Student: What is the target?

Tutor: Dihydrofolate reductase, the enzyme that reduces dihydrofolate to tetrahydrofolate. The site spans two short helical stretches and neighbouring loops, mixing hydrophobic side chains with several lysines.

Student: The target sequence is: MIRFIWAQDANGLIGSKGKVPWYNRDDLNYFKNQTTGGIVVMGSRTWFSLGCKPLKNRHNIILTTQDDIKGYDHEDVYIAHTPQEVIEVYENSSLDLWIIGGAMTYKTFEPWCEEAVVSTVEGEYEGDTYYKGLENKLTEENVVVTMKGDGFTVKHYKVK

The starting minibinder is: SEAARMRADLHRIVPEDDEDTRAAIDELFDEYEDGVRNGTDRPSEAALHHSAEMLRMVLLGDD

Predicted starting complex, target first:
């Protein structure tokens, strides 16, 4: 299955100057537990924010126009230049595909999104990055899972 | 400081020969400390904590 996953504040903010402006350990653990064992897809900015190291126990795909990127020389790291290349890898596997950011990467994969896993952390933060796609699908009627944690709530939305 | 403690804890768990990871840790905390010192743009302490925990999860895994 092809899924998006992100965390946002009460207003839909997902980032500030390339950083996440809140901290919630249990939300980060939820992200890890959901994506472990799958394929994760990210833009180059997200890759750099991970220190150019792959998320362990996952296949890491970096969607970028660059042919050479720091940390690429790793057996669990792949470069793709088009979304079609990513979809081909997914179709040749038995694994779930997780789109993990940023905003441009979510936008690119909207035609293939089957479910969205959206974490909302408590509070309102200052920042510059939002993802407003899928807005007509992120409705109460489409919620298939709700999980409430300490300081955050996760909803899984059926998109298709 | 809490930032210095987080940096030291991350370096303790990173293999000595993983220079790229050690550099990534230092860049994260240097950006924060430079902003504090110079009064310029910097991540908040919560943002620093989030990024540090992401690095920890990447490096250690939970296995």
């Amino acid at each position: 299955m092809i899924r998006f996953i992100w965390a946002q504040d009460a207003n839909g903010l997902i980032g500030s100057k390339g950083k996440v402006p809140w901290y919630n350990r249990d939300d980060l653990n939820y992200f890890k537990n959901q994506t472990t064992g799958g394929i994760v897809v990210m833009g180059s900015r997200t890759w750099f924010s991970l220190g150019c190291k792959p998320l362990k126990n996952r296949h890491n795909i970096i969607l970028t126009t660059q042919d050479d990127i720091k940390g690429y020389d790793h057996e669990d790291v792949y470069i793709a230049h088009t979304p079609q290349e990513v979809i081909e890898v997914y179709e040749n596997s038995s694994l779930d595909l997780w789109i993990i950011g940023g905003a441009m990467t979510y936008k690119t994969f909207e035609p293939w999104c089957e479910e969205a896993v959206v974490s909302t952390v408590e509070g309102e933060y200052e920042g510059d990055t939002y993802y407003k796609g899928l807005e007509n699908k992120l409705t109460e009627e489409n919620v298939v899972v709700t999980m409430k944690g300490d300081g955050f709530t996760v909803k899984h939305y059926k998109v298709k | 400081s809490e930032a210095a403690r987080m940096r030291a804890d991350l370096h303790r768990i990173v293999p000595e020969d993983d220079e790229d990871t050690r550099a990534a840790i230092d860049e994260l905390f240097d950006e924060y400390e430079d902003g504090v010192r110079n009064g310029t743009d910097r991540p908040s302490e919560a943002a620093l904590h989030h990024s540090a925990e992401m690095l920890r999860m990447v490096l250690l895994g939970d296995d």

How do they meet?

Tutor: All structures and binding effects here come from prediction, not measurement. The binder's third helix lies along the target's Val20 to Tyr23, Leu28 and Leu50, while binder acids pair with target Lys17, Lys19, Lys32 and Lys53. Each round mutates the template, meaning the best design so far.

Student: If D41S+L59S were built, would it beat the starting template?

Tutor: Probably not; they'd be even. Binder loop residue 41 loses its salt bridge to target Lys17, and residue 59 in helix 3 loses a backbone hydrogen bond to target Lys56. Both serines only graze the target, suggesting neither link is essential.

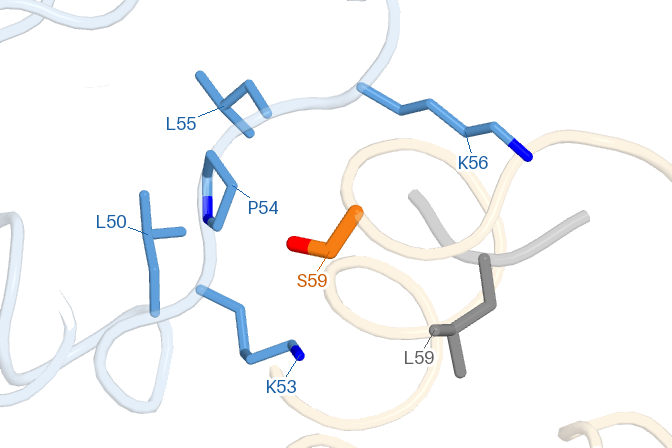
L59S near target Leu50 and Lys53 to Lys56, with the old side chain gray, the new one orange and target residues blue. In every panel, a dashed line is a polar contact in that particular model; the description keeps to bonds found in a majority of the models.

Student: Describe the change in predicted affinity from A46D.

Tutor: It holds steady. Binder Asp46 in helix 3 rests against target Trp22 just as alanine does, so the charge seems tolerated without adding anything.

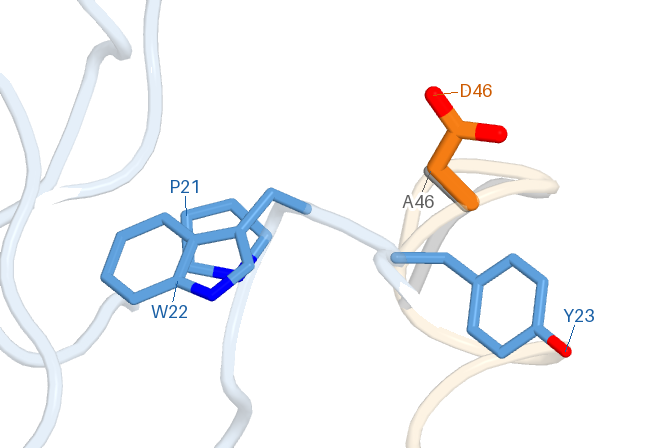
A46D beside target Pro21, Trp22 and Tyr23.

Student: How does D20E+A47L look for binding?

Tutor: Poor; predicted binding deteriorates. In the template, binder Asp20 in helix 2 skims target Lys53, and Ala47 in helix 3 sits against target Pro21. The variant has no reliable placement. A branched leucine might crowd the proline, but either mutation could be responsible.

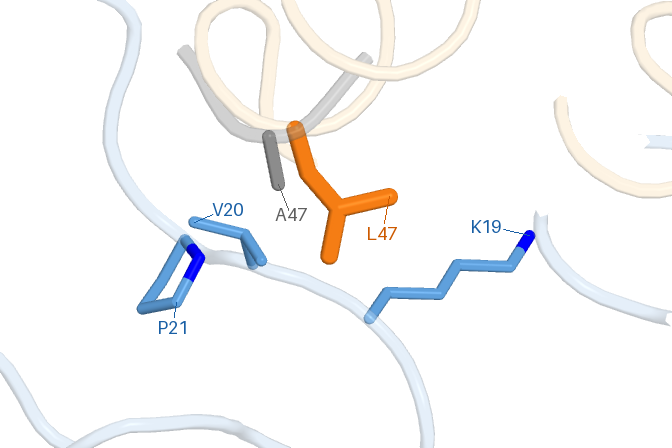
A47L with target Lys19, Val20 and Pro21.

Student: Compared with the template, does A47E improve binding?

Tutor: No, predicted binding is on a par. Binder Glu47 keeps the Pro21 contact and also reaches target Lys19, while binder Asp62 loses its salt bridge to target Lys32. Position 47 apparently has room for a longer, flexible side chain.

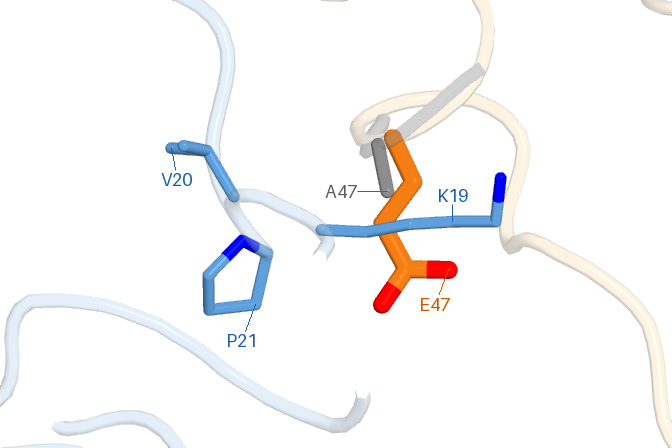
A47E with target Lys19, Val20 and Pro21.

Student: Is D41S+L55I a neutral change?

Tutor: Yes, it is predicted to be neutral. Binder Ser41 hydrogen-bonds to target Lys17, replacing the salt bridge. In helix 3, Leu55 only brushes target Leu50 and Gly51, and isoleucine makes no lasting contact, so little seems at stake there.

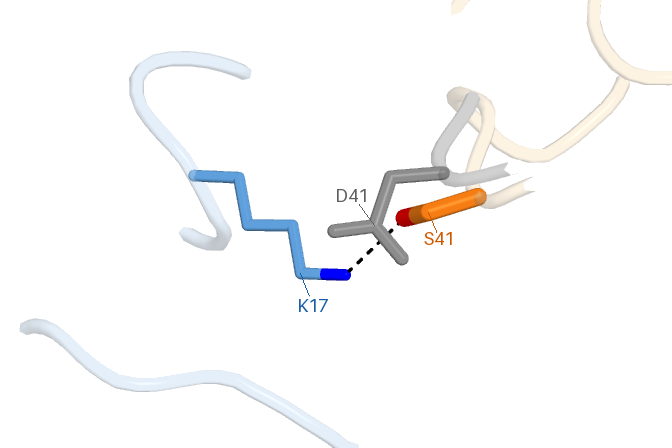
D41S beside target Lys17.

Student: Classify A46D+H49R as affinity-enhancing, affinity-reducing or neutral.

Tutor: Neutral, by prediction. Binder Asp46 touches target Tyr23 as well as Trp22, and Arg49 in helix 3 takes over histidine's contact with Tyr23. Binder Ser44 gains a hydrogen bond to target Pro21's backbone while Asp62 loses its salt bridge, perhaps an even exchange.

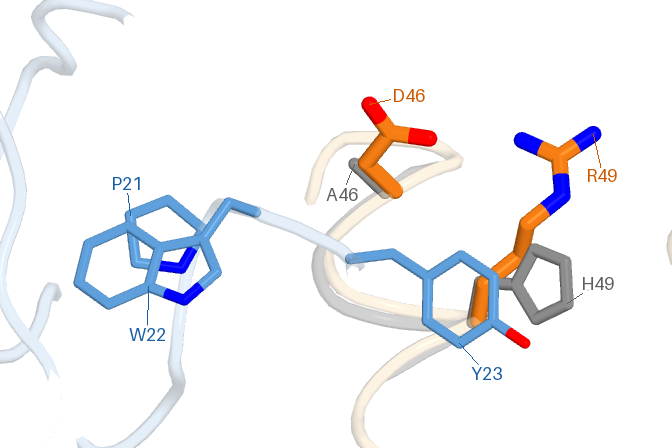
A46D+H49R along target Pro21, Trp22 and Tyr23.

Student: Would M54G+D62E, if built, beat the template?

Tutor: Probably not; it would fall short, with no dependable modelled pose. Binder Met54 in helix 3 covers target Leu28 and Leu50, and glycine removes that hydrophobic side chain and may loosen the helix. That is a plausible cause, but lengthening Asp62, the tail residue paired with target Lys32, could also contribute.

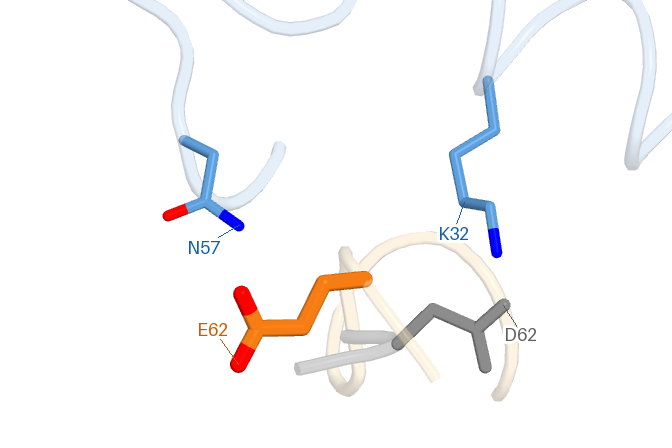
D62E near target Lys32 and Asn57.

Student: What happens to predicted affinity with H49R alone?

Tutor: It stays level. Binder Arg49 lies against target Tyr23 as histidine does, probably because either flat group can rest on an aromatic ring. Asp62's salt bridge disappears again without evident cost.

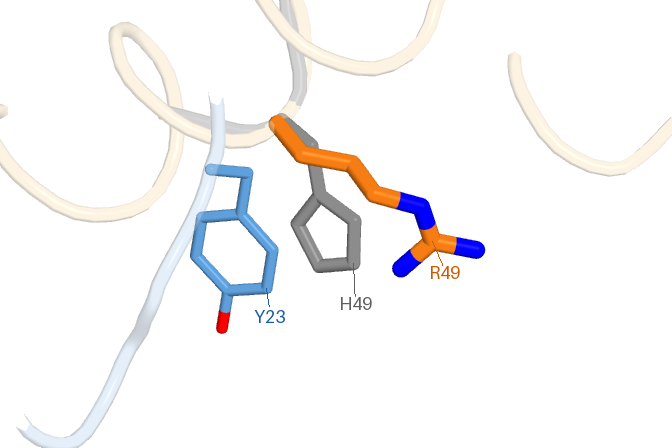
H49R against target Tyr23.

Student: How does D63Y look?

Tutor: Very promising: predicted binding improves greatly. The binder's terminal Asp63 has no stable contact, whereas tyrosine nestles among target Leu28, Phe31, Leu50 and Leu55 and makes a backbone hydrogen bond to Arg58. Burying a ring in this hydrophobic pocket likely explains the gain, although binder Glu53 and Met54 slip off target Leu28. This becomes the template.

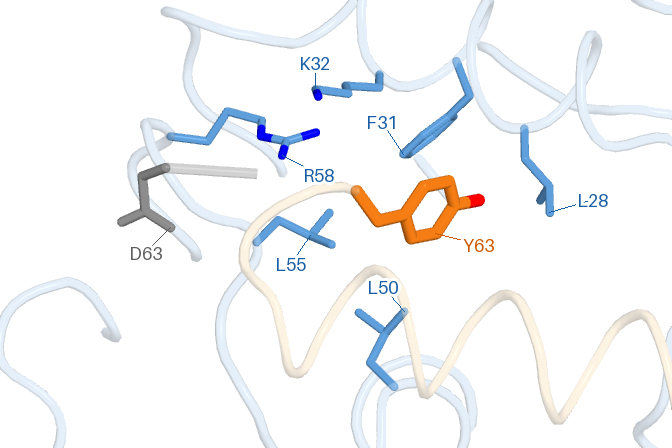
D63Y among target Leu28, Phe31, Lys32, Leu50, Leu55 and Arg58.

Student: Does H50N+L55M bind better than this template?

Tutor: No, they are predicted to be comparable. In helix 3, binder Asn50 still contacts target Val20 to Tyr23, but lacks histidine's Leu28 contact and hydrogen bond to the Trp22 backbone. Residue 55 shifts from target Leu50 to Ser49 and Gly51. New backbone hydrogen bonds from helix 2 to target Gly51 and Gly71 may offset the losses.

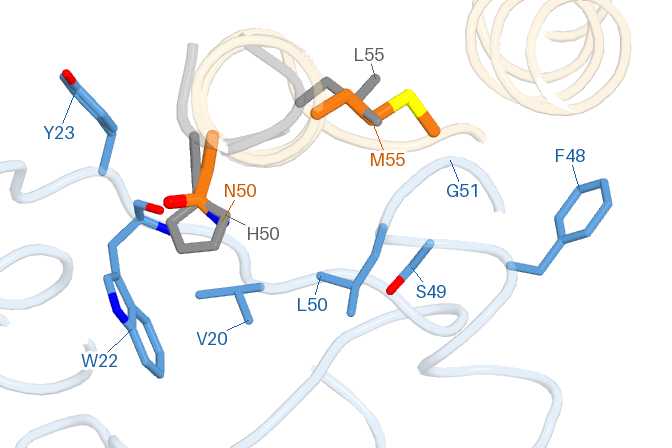
H50N+L55M with target Val20, Trp22, Tyr23 and Phe48 to Gly51.

Student: Is D41W+E53R neutral for binding?

Tutor: No, it is predicted to be highly detrimental, leaving no credible pose. In the template, binder Asp41 pairs with target Lys17, and Glu53 in helix 3 touches target Tyr23 and pairs with Arg25. Arginine facing arginine would repel, and serine's acceptance at 41 makes that lost charge a weaker suspect, though tryptophan's bulk might interfere too.

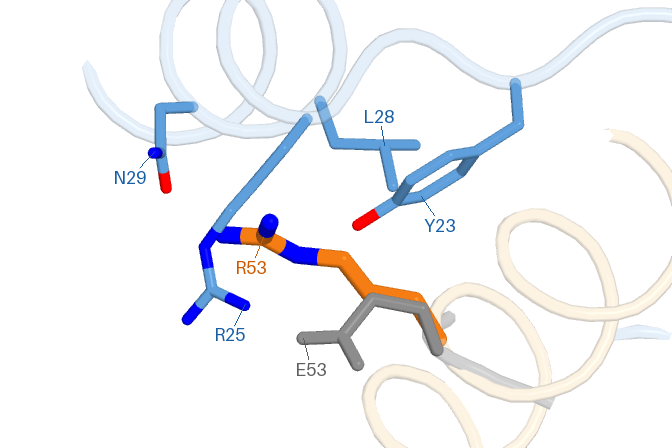
E53R near target Tyr23, Arg25, Leu28 and Asn29.

Student: How would you classify H50V+Y63D?

Tutor: Strongly affinity-reducing in the prediction, with no trustworthy placement. Restoring binder Asp63 removes the ring from the hydrophobic pocket, undoing a large gain. Val50 also lacks histidine's polar side chain beside the target's Trp22 backbone, but its share of the damage is unknown.

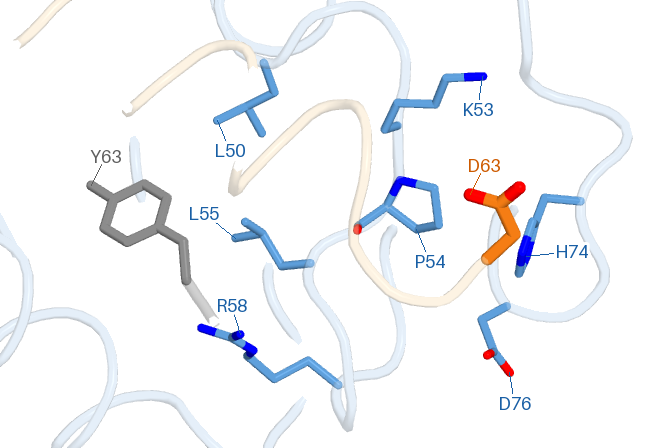
Y63D with target Leu50, Lys53 to Leu55, Arg58, His74 and Asp76.

Student: Assuming R42F+A47G were built, would it beat the template?

Tutor: Most likely, yes. Binder loop residue Arg42 has no persistent contact, but phenylalanine lies against target Ser16, Lys17 and Lys19. A ring can cover lysine's hydrocarbon stem without arginine's repelling charge. Gly47 retains only a light touch on target Val20 and Pro21, perhaps letting the loop approach, and binder Ser44 hydrogen-bonds to Pro21's backbone. Asp41's salt bridge goes. The credit can't be divided, and both mutations enter the template.

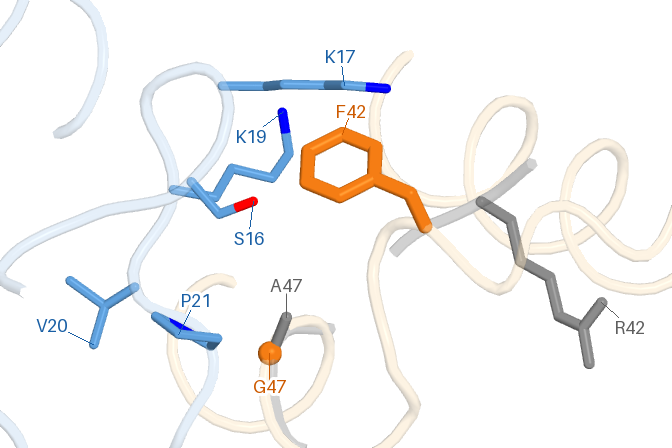
R42F+A47G along target Ser16, Lys17 and Lys19 to Pro21.

Student: Describe the predicted effect of H49Y on affinity.

Tutor: It is essentially unchanged. Binder Tyr49 meets target Tyr23 as histidine and arginine do, and Glu53 adds packing against target Arg25. Position 49 appears permissive.

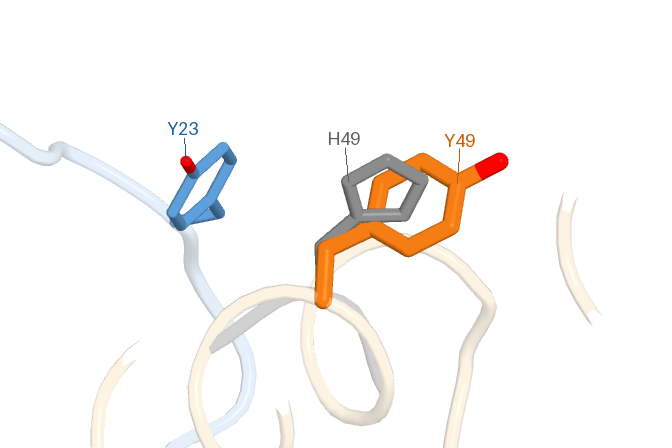
H49Y against target Tyr23.

Student: How does P43D+A46Y look for binding?

Tutor: Very poor; predicted binding drops sharply, and no convincing pose emerges. In the template, binder Pro43 touches target Lys19 and Ala46 touches Trp22. Losing proline may relax the loop carrying Phe42, or tyrosine may be too large where alanine and aspartate fit. The two effects can't be separated.

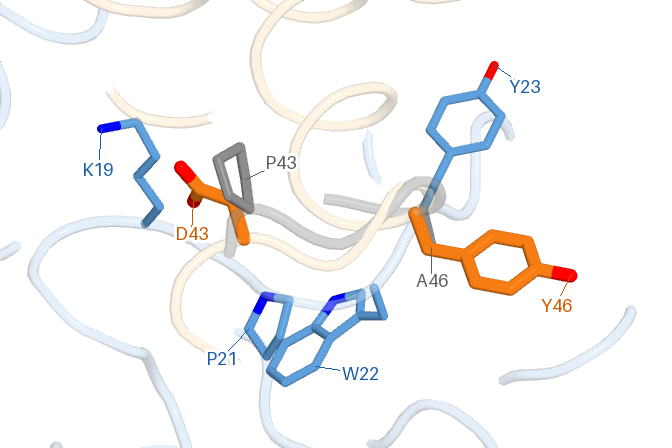
P43D+A46Y near target Lys19 and Pro21 to Tyr23.

Student: Against the template, does M57V+D62N improve binding?

Tutor: No, predicted binding declines steeply, without a reliable pose. Binder Met57 in helix 3 reaches target Leu28, and valine is shorter and less suited to helices. Asp62 makes a backbone hydrogen bond to target Lys32, which asparagine could in principle keep, though it removes a charge beside that lysine. Either change might unsettle the tail bearing Tyr63.

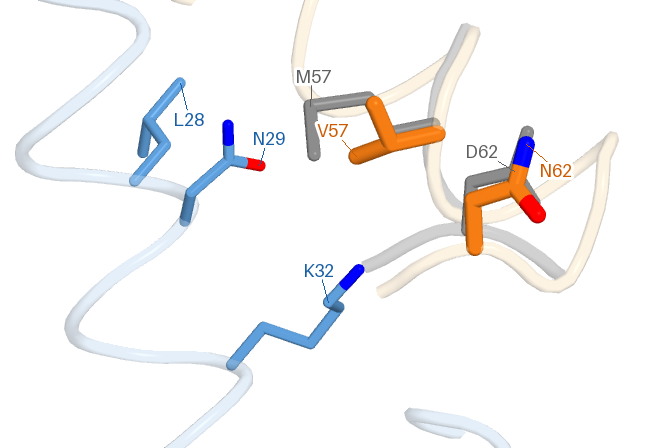
M57V+D62N near target Leu28, Asn29 and Lys32.

Student: Is D18S+A24S a neutral change?

Tutor: No, it is predicted to be beneficial. Binder loop residue 18 trades its salt bridge with target Lys53 for a hydrogen bond. In helix 2, Ala24 has no regular contact, but Ser24 hydrogen-bonds to target Phe48's backbone and nestles against Phe48 and Gly51. Binder Asp20 and Thr21 gain contacts with target Cys52 and Gly51, respectively. Small polar groups may let this helix settle closer, though neither mutation is tested alone. Both are kept.

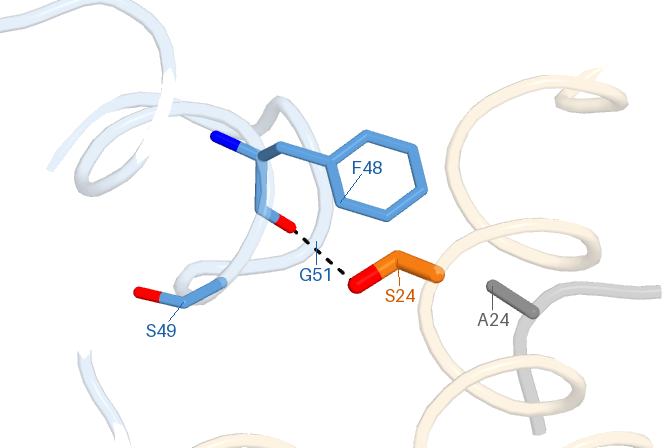
A24S beside target Phe48, Ser49 and Gly51.

Student: Which design is best overall?

Tutor: That one, carrying D18S+A24S+R42F+A47G+D63Y. It is predicted to bind far better than the start, with a confidently modelled interface.

Its sequence is: SEAARMRADLHRIVPEDSEDTRASIDELFDEYEDGVRNGTDFPSEAGLHHSAEMLRMVLLGDY

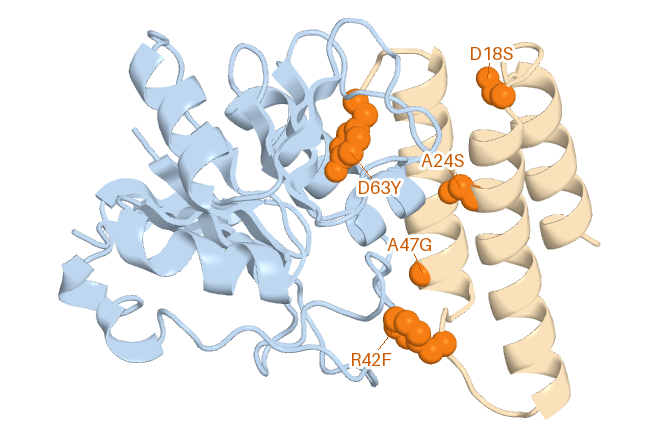
The final complex, with the target pale blue, the binder pale orange and side chains that differ from the start as orange spheres.

Student: So what does this target want from a binder?

Tutor: Above all, the predictions favor an aromatic residue at binder position 63, filling the pocket of target Leu28, Phe31, Leu50 and Leu55. They also favor Phe42 paired with Gly47 against the target's Ser16 to Pro21 loop, and serines at 18 and 24, hydrogen-bonding to target Lys53 and the Phe48 backbone.

Between these anchors, the binder keeps long hydrophobic side chains at 54 and 57 over target Leu28, a polar histidine at 50 along target Val20 to Asn24, and glutamate at 53 beside target Arg25. Position 49 accepts several side chains, and the salt bridges from 18, 41 and 62 appear dispensable.

Avoid returning to aspartate at 63. The predictions also caution against shrinking 54 or 57, a positive charge at 53, valine at 50, replacing Pro43, and bulky residues at 41, 46 or 47, though each of those warnings comes from a paired mutation.